The target is a phage gp6-like head-tail connector protein, and the binder is a nanobody. The site combines a largely hydrophobic helical surface with neighboring loops.

Target sequence: MSIIEQVKTLLGLSDDLQDNLLSVIQMLTESHFKAYSKQDDIPENLNYIIVEVMVKRFNRIGSEGMSSQTVEGLSMAFELDDFAEYDKVIHRQFASDFQAGFKAL

Starting nanobody: QVQLQESGGGLVQAGGSLRLSCAASGSISSNTPMGWYRQAPGKQRELVAHSISEDLSPYADSVKGRFTISRDNAKNTVYLQMNSLKPEDTAVYYCNALEILPGVRTREYWGQGTQVTVSS

The predicted pose of the binder on its target:
């Protein structure tokens, strides 16, 4: 199941009317994750973080409602600190990757 | 009524550069998100880059570092500077404007597409 399909399931969306917006949200969210984690990759076992953050961002656009198409409203929907609650999981993942690679020598 | 007019496509050698332009006309606000999609033969249309705002310009991983999106709000025009072109960049490139309406509904406007062909 693709990331967009998982997000649509959690949001209760059954059509493709928001698929373009969701693609933009996905691309931004993945770029922000890489900037936040300082990594070039998103391991598959962390895709759930991308899904959960995308749901929050989509809902922020919706809760802003009638003014969500403003630059300020859109910028507020895409805050970089959305990943802060995942810090322990993110750091454990990449610390583990370093240890695994080092020991494999 | 909104119309999007692409220009700048063509045939180019691998390693070369092209600059795509998309001018928007009609009743569209200057802060409407605009961007570029592409569709290669036999493939689904994919998002290449979008300009949501001055600081929010996502890029597909396959073009990051090689393509740059920019916007001239005074002209309602978005540009895609494509450098270090590869044969896999060959596609029809479509301009998109994504108007976000209340209730997270969208209205989309699309250009007719411009062919980019990168020969090896």
């Amino acid at each position: 199941m693709s990331i967009i399909e998982q997000v649509k399931t959690l949001l209760g969306l059954s059509d493709d009317l928001q698929d373009n917006l969701l693609s933009v949200i996905q691309m931004l969210t993945e770029s922000h994750f890489k900037a936040y984690s300082k990594q070039d990759d998103i391991p598959e076992n962390l895709n759930y973080i991308i899904v959960e953050v995308m749901v929050k961002r989509f809902n922020r656009i919706g809760s802003e409602g009638m003014s969500s198409q403003t630059v300020e409203g859109l910028s507020m929907a895409f805050e970089l600190d959305d990943f802060a609650e995942y810090d322990k999981v993110i750091h454990r993942q990449f610390a583990s990757d370093f240890q695994a690679g080092f020991k494999a020598l | 009524q909104v119309q999007l007019q692409e220009s700048g496509g063509g045939l180019v050698q691998a390693g070369g550069s092209l600059r795509l332009s998309c001018a928007a006309s009609g009743s569209i606000s200057s802060n409407t998100p605009m961007g570029w999609y592409r569709q290669a033969p036999g493939k689904q249309r994919e998002l290449v880059a979008h300009s949501i705002s001055e600081d929010l310009s996502p890029y597909a991983d396959s073009v990051k570092g090689r393509f740059t999106i920019s916007r001239d709000n005074a002209k309602n025009t978005v540009y895609l500077q494509m450098n270090s072109l590869k044969p896999e960049d060959t596609a029809v490139y479509y301009c998109n404007a994504l108007e976000i309406l209340p209730g997270v509904r969208t209205r989309e406007y699309w250009g007719q597409g411009t062919q980019v062909t990168v020969s090896s």

Positions are numbered sequentially along each chain, without an antibody scheme. Every structure and binding change here is calculated from a modelled interface, with nothing measured. Each design is built on the incumbent, the best so far, and compared with it.

## Design 1

Changing Y to I at position 59 (CDR2) and L to I at 98 (CDR3) gives a better predicted binder. Either residue at 59 only grazes target M27. The side chain at 98 shifts from target L21 to N20, and binder I52 gains contact with target F78. Tighter packing may explain the improvement, and both mutations stay.

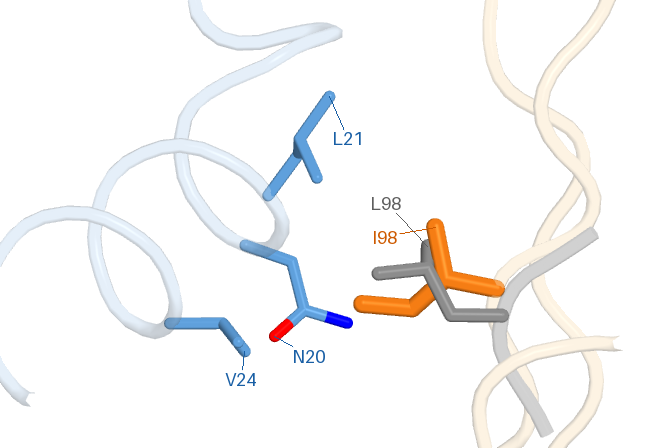
L to I at position 98 beside target N20, L21 and V24, with the old side chain gray, the new one orange and target residues blue. Only one of the repeated predictions is pictured each time, with dashes for its possible hydrogen bonds; the text counts only contacts that most of the models share.

## Design 2

With L to M at position 56, I to E at 98 and T to V at 106, the predicted effect is negative. M56 adds target L74 to its contacts, but V106 cannot make threonine's hydrogen bond to the target L17 backbone. E98 still meets target N20, while binder N96 loses its bond there. A charge beside this greasy surface may be costly.

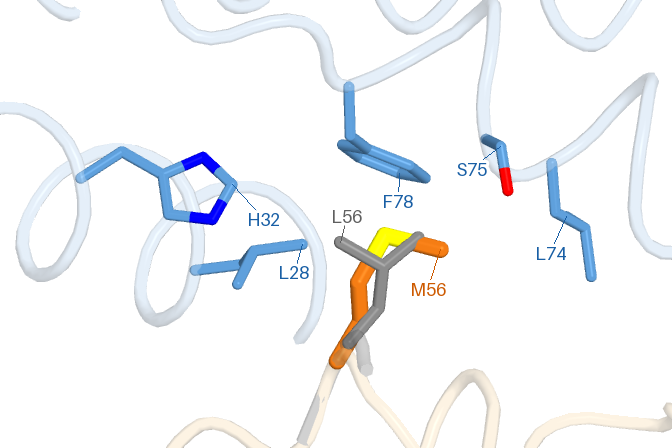
L to M at position 56, with target L28, L74 and F78.

## Design 3

N to Q at position 31 (CDR1) and I to R at 100 make a far poorer predicted binder, with no reliable docking. In the incumbent, N31 rests on target V71 and I100 on target I61. A long, charged arginine plausibly fits badly at this nonpolar contact.

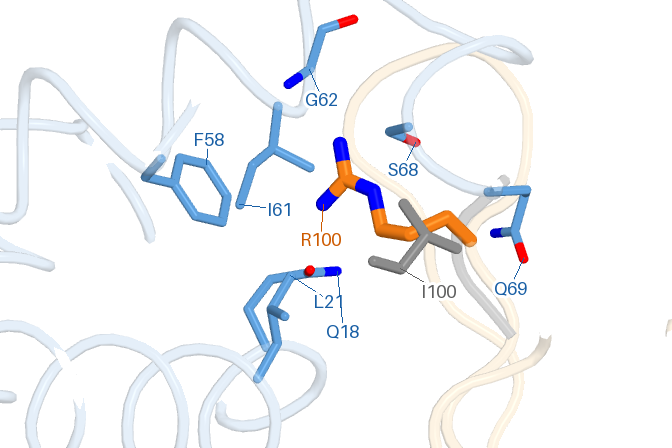
I to R at position 100, with target L21, F58 and I61.

## Design 4

For S to N at position 53 and T to D at 106, the predicted effect is strongly negative, and the binder's placement is uncertain. S53 only brushes the target, whereas T106 bonds to the target L17 backbone and leans on L21. Aspartate may be too polar for that leucine.

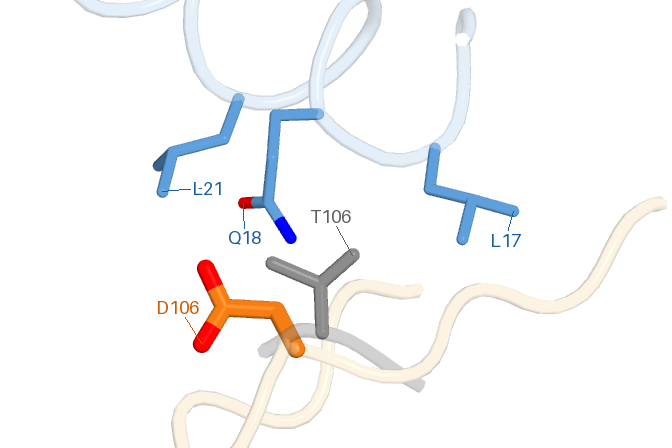
T to D at position 106, with target L17, Q18 and L21.

## Design 5

P to N at position 33, paired with I to R at 98, yields a much poorer predicted binder that the model cannot place confidently. P33 lies against target L74 and I98 against target N20. Both mutations replace compact nonpolar side chains with polar ones, which probably disrupts packing.

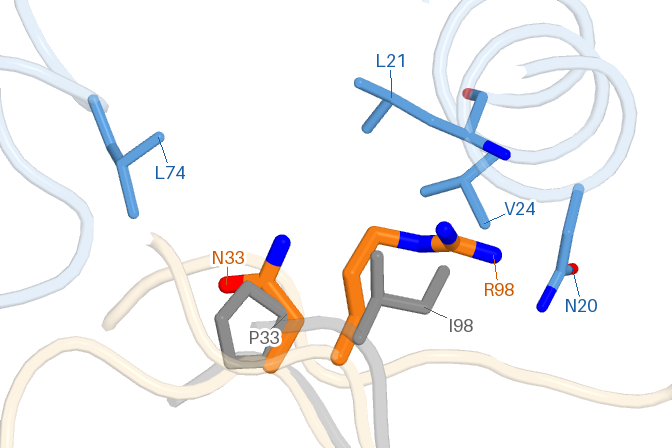
I to R at 98 and P to N at 33, overlaid on the incumbent's pose, with target N20, L21 and L74.

## Design 6

The mutations are L to F at position 56, P to K at 58 and E to G at 108. Their predicted effect is sharply negative, leaving no trustworthy complex. They put extra bulk where L56 meets target L28 and F78, place a charge where P58 covers target M27 and L28, and remove the side chain that bonds to target N20. Any could be responsible.

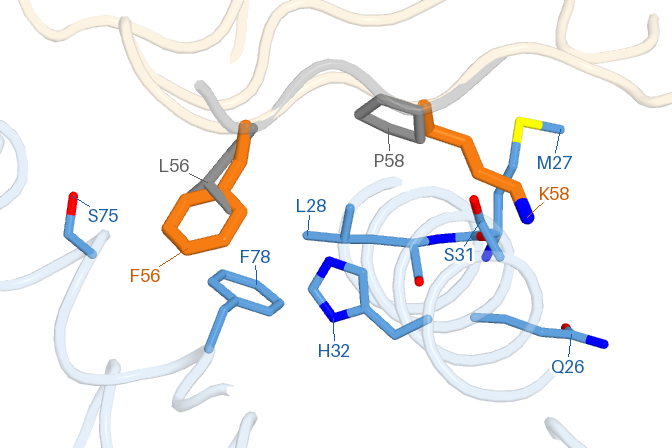
L to F at 56 and P to K at 58, overlaid on the incumbent's pose, with target M27, L28 and F78.

## Design 7

Swapping P to M at position 58 and I to P at 100 produces a far poorer predicted binder, without a dependable pose. Methionine may crowd P58's spot on target M27 and L28. Proline would shorten I100's reach toward target I61 and could bend CDR3.

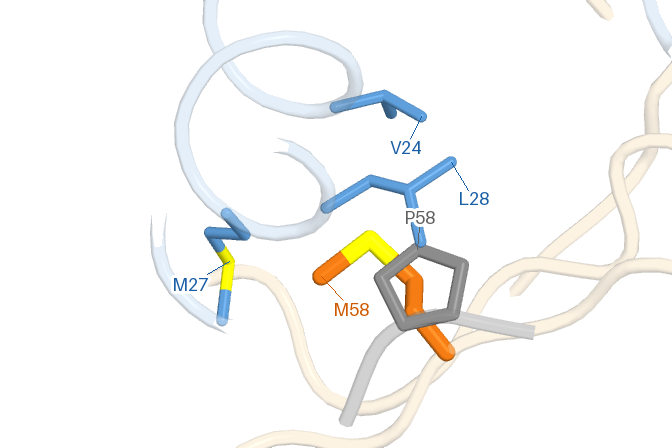
P to M at position 58, with target V24, M27 and L28.

## Design 8

P to V at position 58, I to Y at 98 and E to T at 108 have a large negative predicted effect. V58 keeps proline's partners, and Y98 adds hydrogen bonds to the target backbone at N20 and L21. However, T108 falls out of contact, and binder Y37 and N96 lose their bonds to the target N20 side chain. The new contacts apparently do not replace that network.

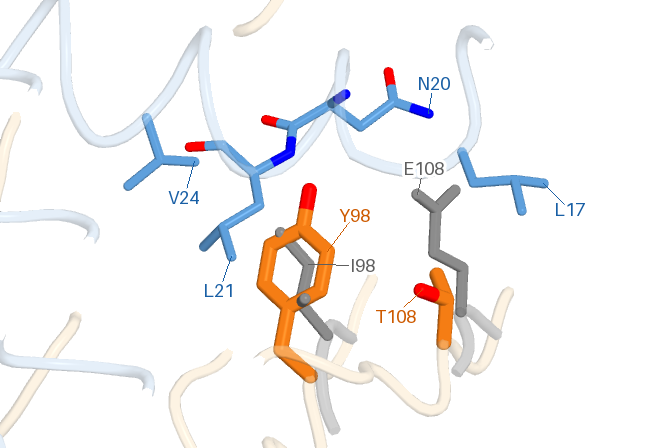
I to Y at 98 and E to T at 108, with target N20, L21 and V24.

## Design 9

Combining S to P at position 29, G to N at 103 and E to D at 108 makes a better predicted binder. P29 begins to graze target Q69, while N103 has no stable partner. The shorter D108 keeps the hydrogen bond to target N20, perhaps allowing a closer fit: binder W110 now reaches N20 and I98 reaches target L21, although N96 loses its bond. This design becomes the incumbent.

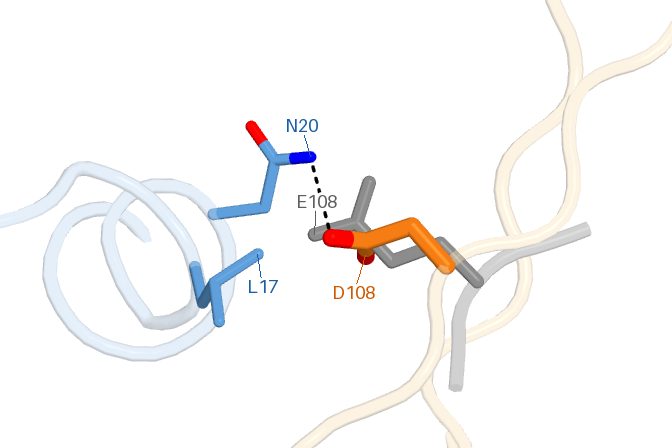
E to D at position 108, with target L17 and N20.

## Design 10

After N to D at position 31 and R to W at 105, the design is a much poorer predicted binder. The hydrogen bond from 31 moves from the target Q69 backbone to that of V71, and binder I100 loses its backbone bond to Q69. W105 gives up a faint contact with target Q18. Aspartate lacks asparagine's donor group, which may unsettle the grip on this loop.

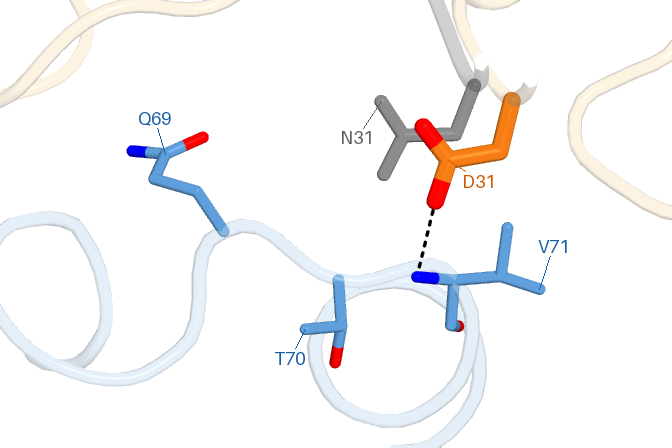
N to D at position 31, with target Q69, T70 and V71.

## Design 11

The predicted effect is positive for S to R at position 30, S to D at 53, S to T at 57 and T to V at 106. The first three residues make little or no contact. V106 trades the target L17 hydrogen bond for packing against Q18, keeping L21. Binder P29 settles on target S68 and Q69, and binder N31 pairs backbones with S68. Valine at 106 also appears in design 2, so context seems to matter. All four mutations carry forward.

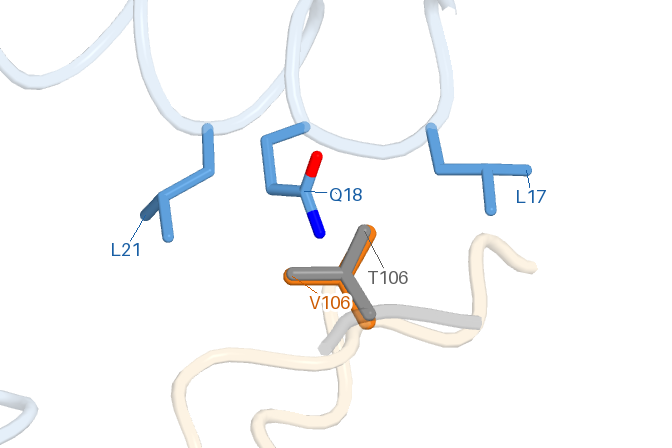
T to V at position 106, with target L17, Q18 and L21.

## Design 12

N to D at position 96 with R to K at 107 gives a better predicted binder. N96 only skims target N20, whereas D96 hydrogen-bonds to it, as suits a carboxylate facing an amide. Neither residue at 107 holds a contact, so position 96 is the likelier cause. The incumbent takes both mutations.

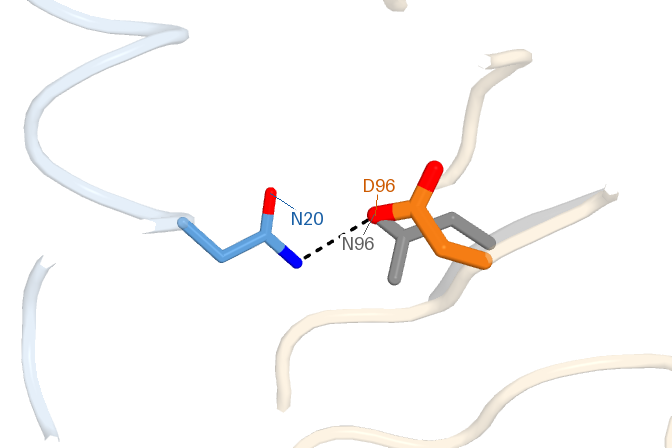
N to D at position 96, with target N20.

## Design 13

I to L at position 59, D to Y at 96, I to T at 100 and V to Y at 106 are strongly negative in predicted effect, and no clear docking emerges. Position 59 is peripheral. Tyrosines may crowd D96's bond to target N20 and V106's seat on target L21, while threonine offers less nonpolar surface where I100 meets target L21 and L74.

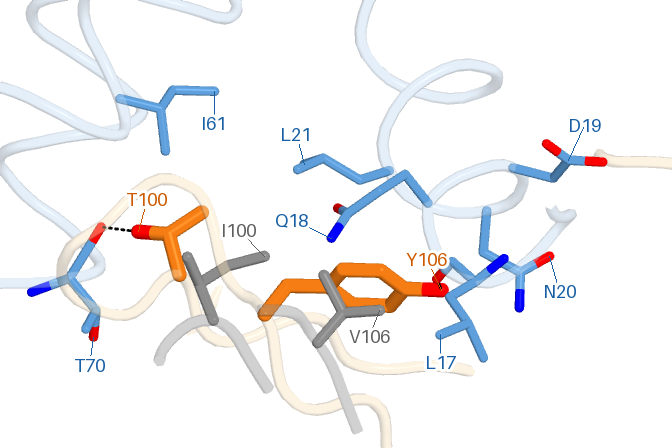
I to T at 100 and V to Y at 106, with target Q18, L21 and I61.

## Design 14

P to V at position 58, D to N at 96 and I to L at 98 add up to a poorer predicted binder. V58 retains target M27 and L28, but N96 lets go of target N20, and L98 touches N20 without reaching L21. These losses support the value of D96 and I98, without separating them.

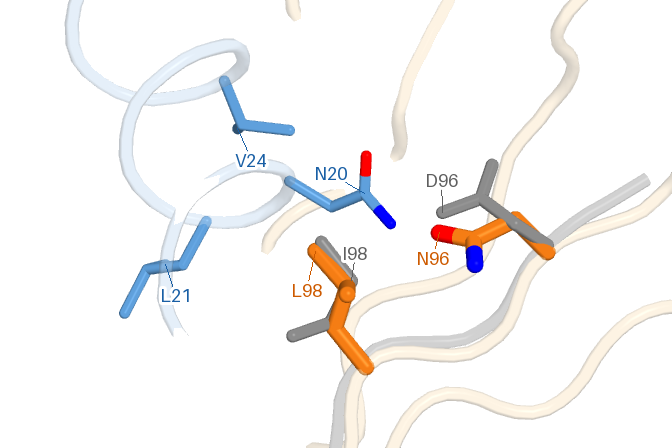
I to L at 98 and D to N at 96, with target N20, L21 and V24.

## Design 15

With P to T at position 33, L to V at 56, I to P at 98 and I to V at 100, the predicted effect is heavily negative and the pose unresolved. The original residues cover target L21, L28, L74 and F78. Shortening several side chains together probably leaves gaps, and proline may distort CDR3.

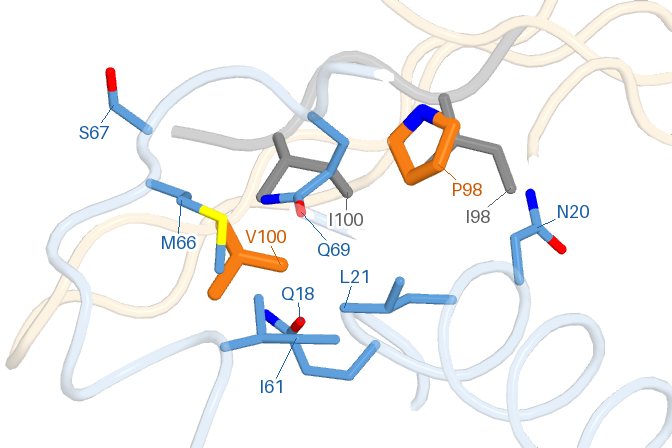
I to V at 100 and I to P at 98, with target N20, L21 and I61.

## Design 16

P to D at position 29 and P to Y at 33 result in a poorer predicted binder. Y33 keeps target L74 and adds a bond to its backbone. D29, though, leaves target S68 and Q69, and binder N31 loses its bonds to target S68 and T70. The prolines may hold CDR1 in shape.

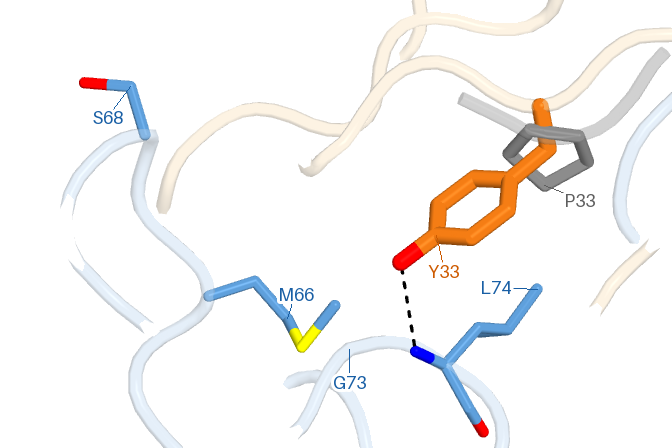
P to Y at position 33, with target S68, G73 and L74.

## What the target wants

Design 12 is the overall best, a far better predicted binder than the start, with a confidently modelled interface. It carries the mutations from designs 1, 9, 11 and 12.

Final nanobody: QVQLQESGGGLVQAGGSLRLSCAASGSIPRNTPMGWYRQAPGKQRELVAHSIDEDLTPIADSVKGRFTISRDNAKNTVYLQMNSLKPEDTAVYYCDAIEILPNVRVKDYWGQGTQVTVSS

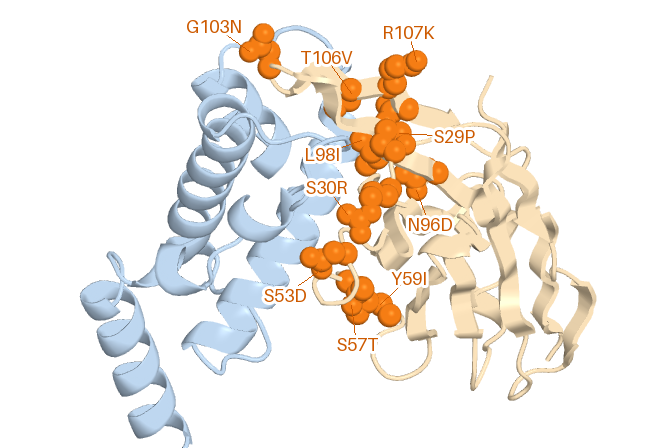
The final complex, with the target pale blue, the binder pale orange and side chains that differ from the start as orange spheres.

The predictions favor polar partners around target N20: binder Y37, D96 and D108 hydrogen-bond to it, with W110 packed alongside. Target L21 suits the branched nonpolar side chains of binder I98, I100 and V106, while binder V104 covers target F58 and I61. Binder L47, I52, L56 and P58 supply nonpolar cover for target V24, M27, L28 and F78, and binder D61 forms a salt bridge with target K34. At the target loop from S68 to L74, the favored arrangement is binder P29 and P33 flanking N31, with hydrogen bonds from N31 and I100.

Because mutations always come in groups, the cautions are inferences. The predictions disfavor charge at binder positions 58, 98, 100 and 106, aromatic bulk at 96, 98 and 106, loss of the acid at 108, and changes that loosen CDR1's hold on the target loop.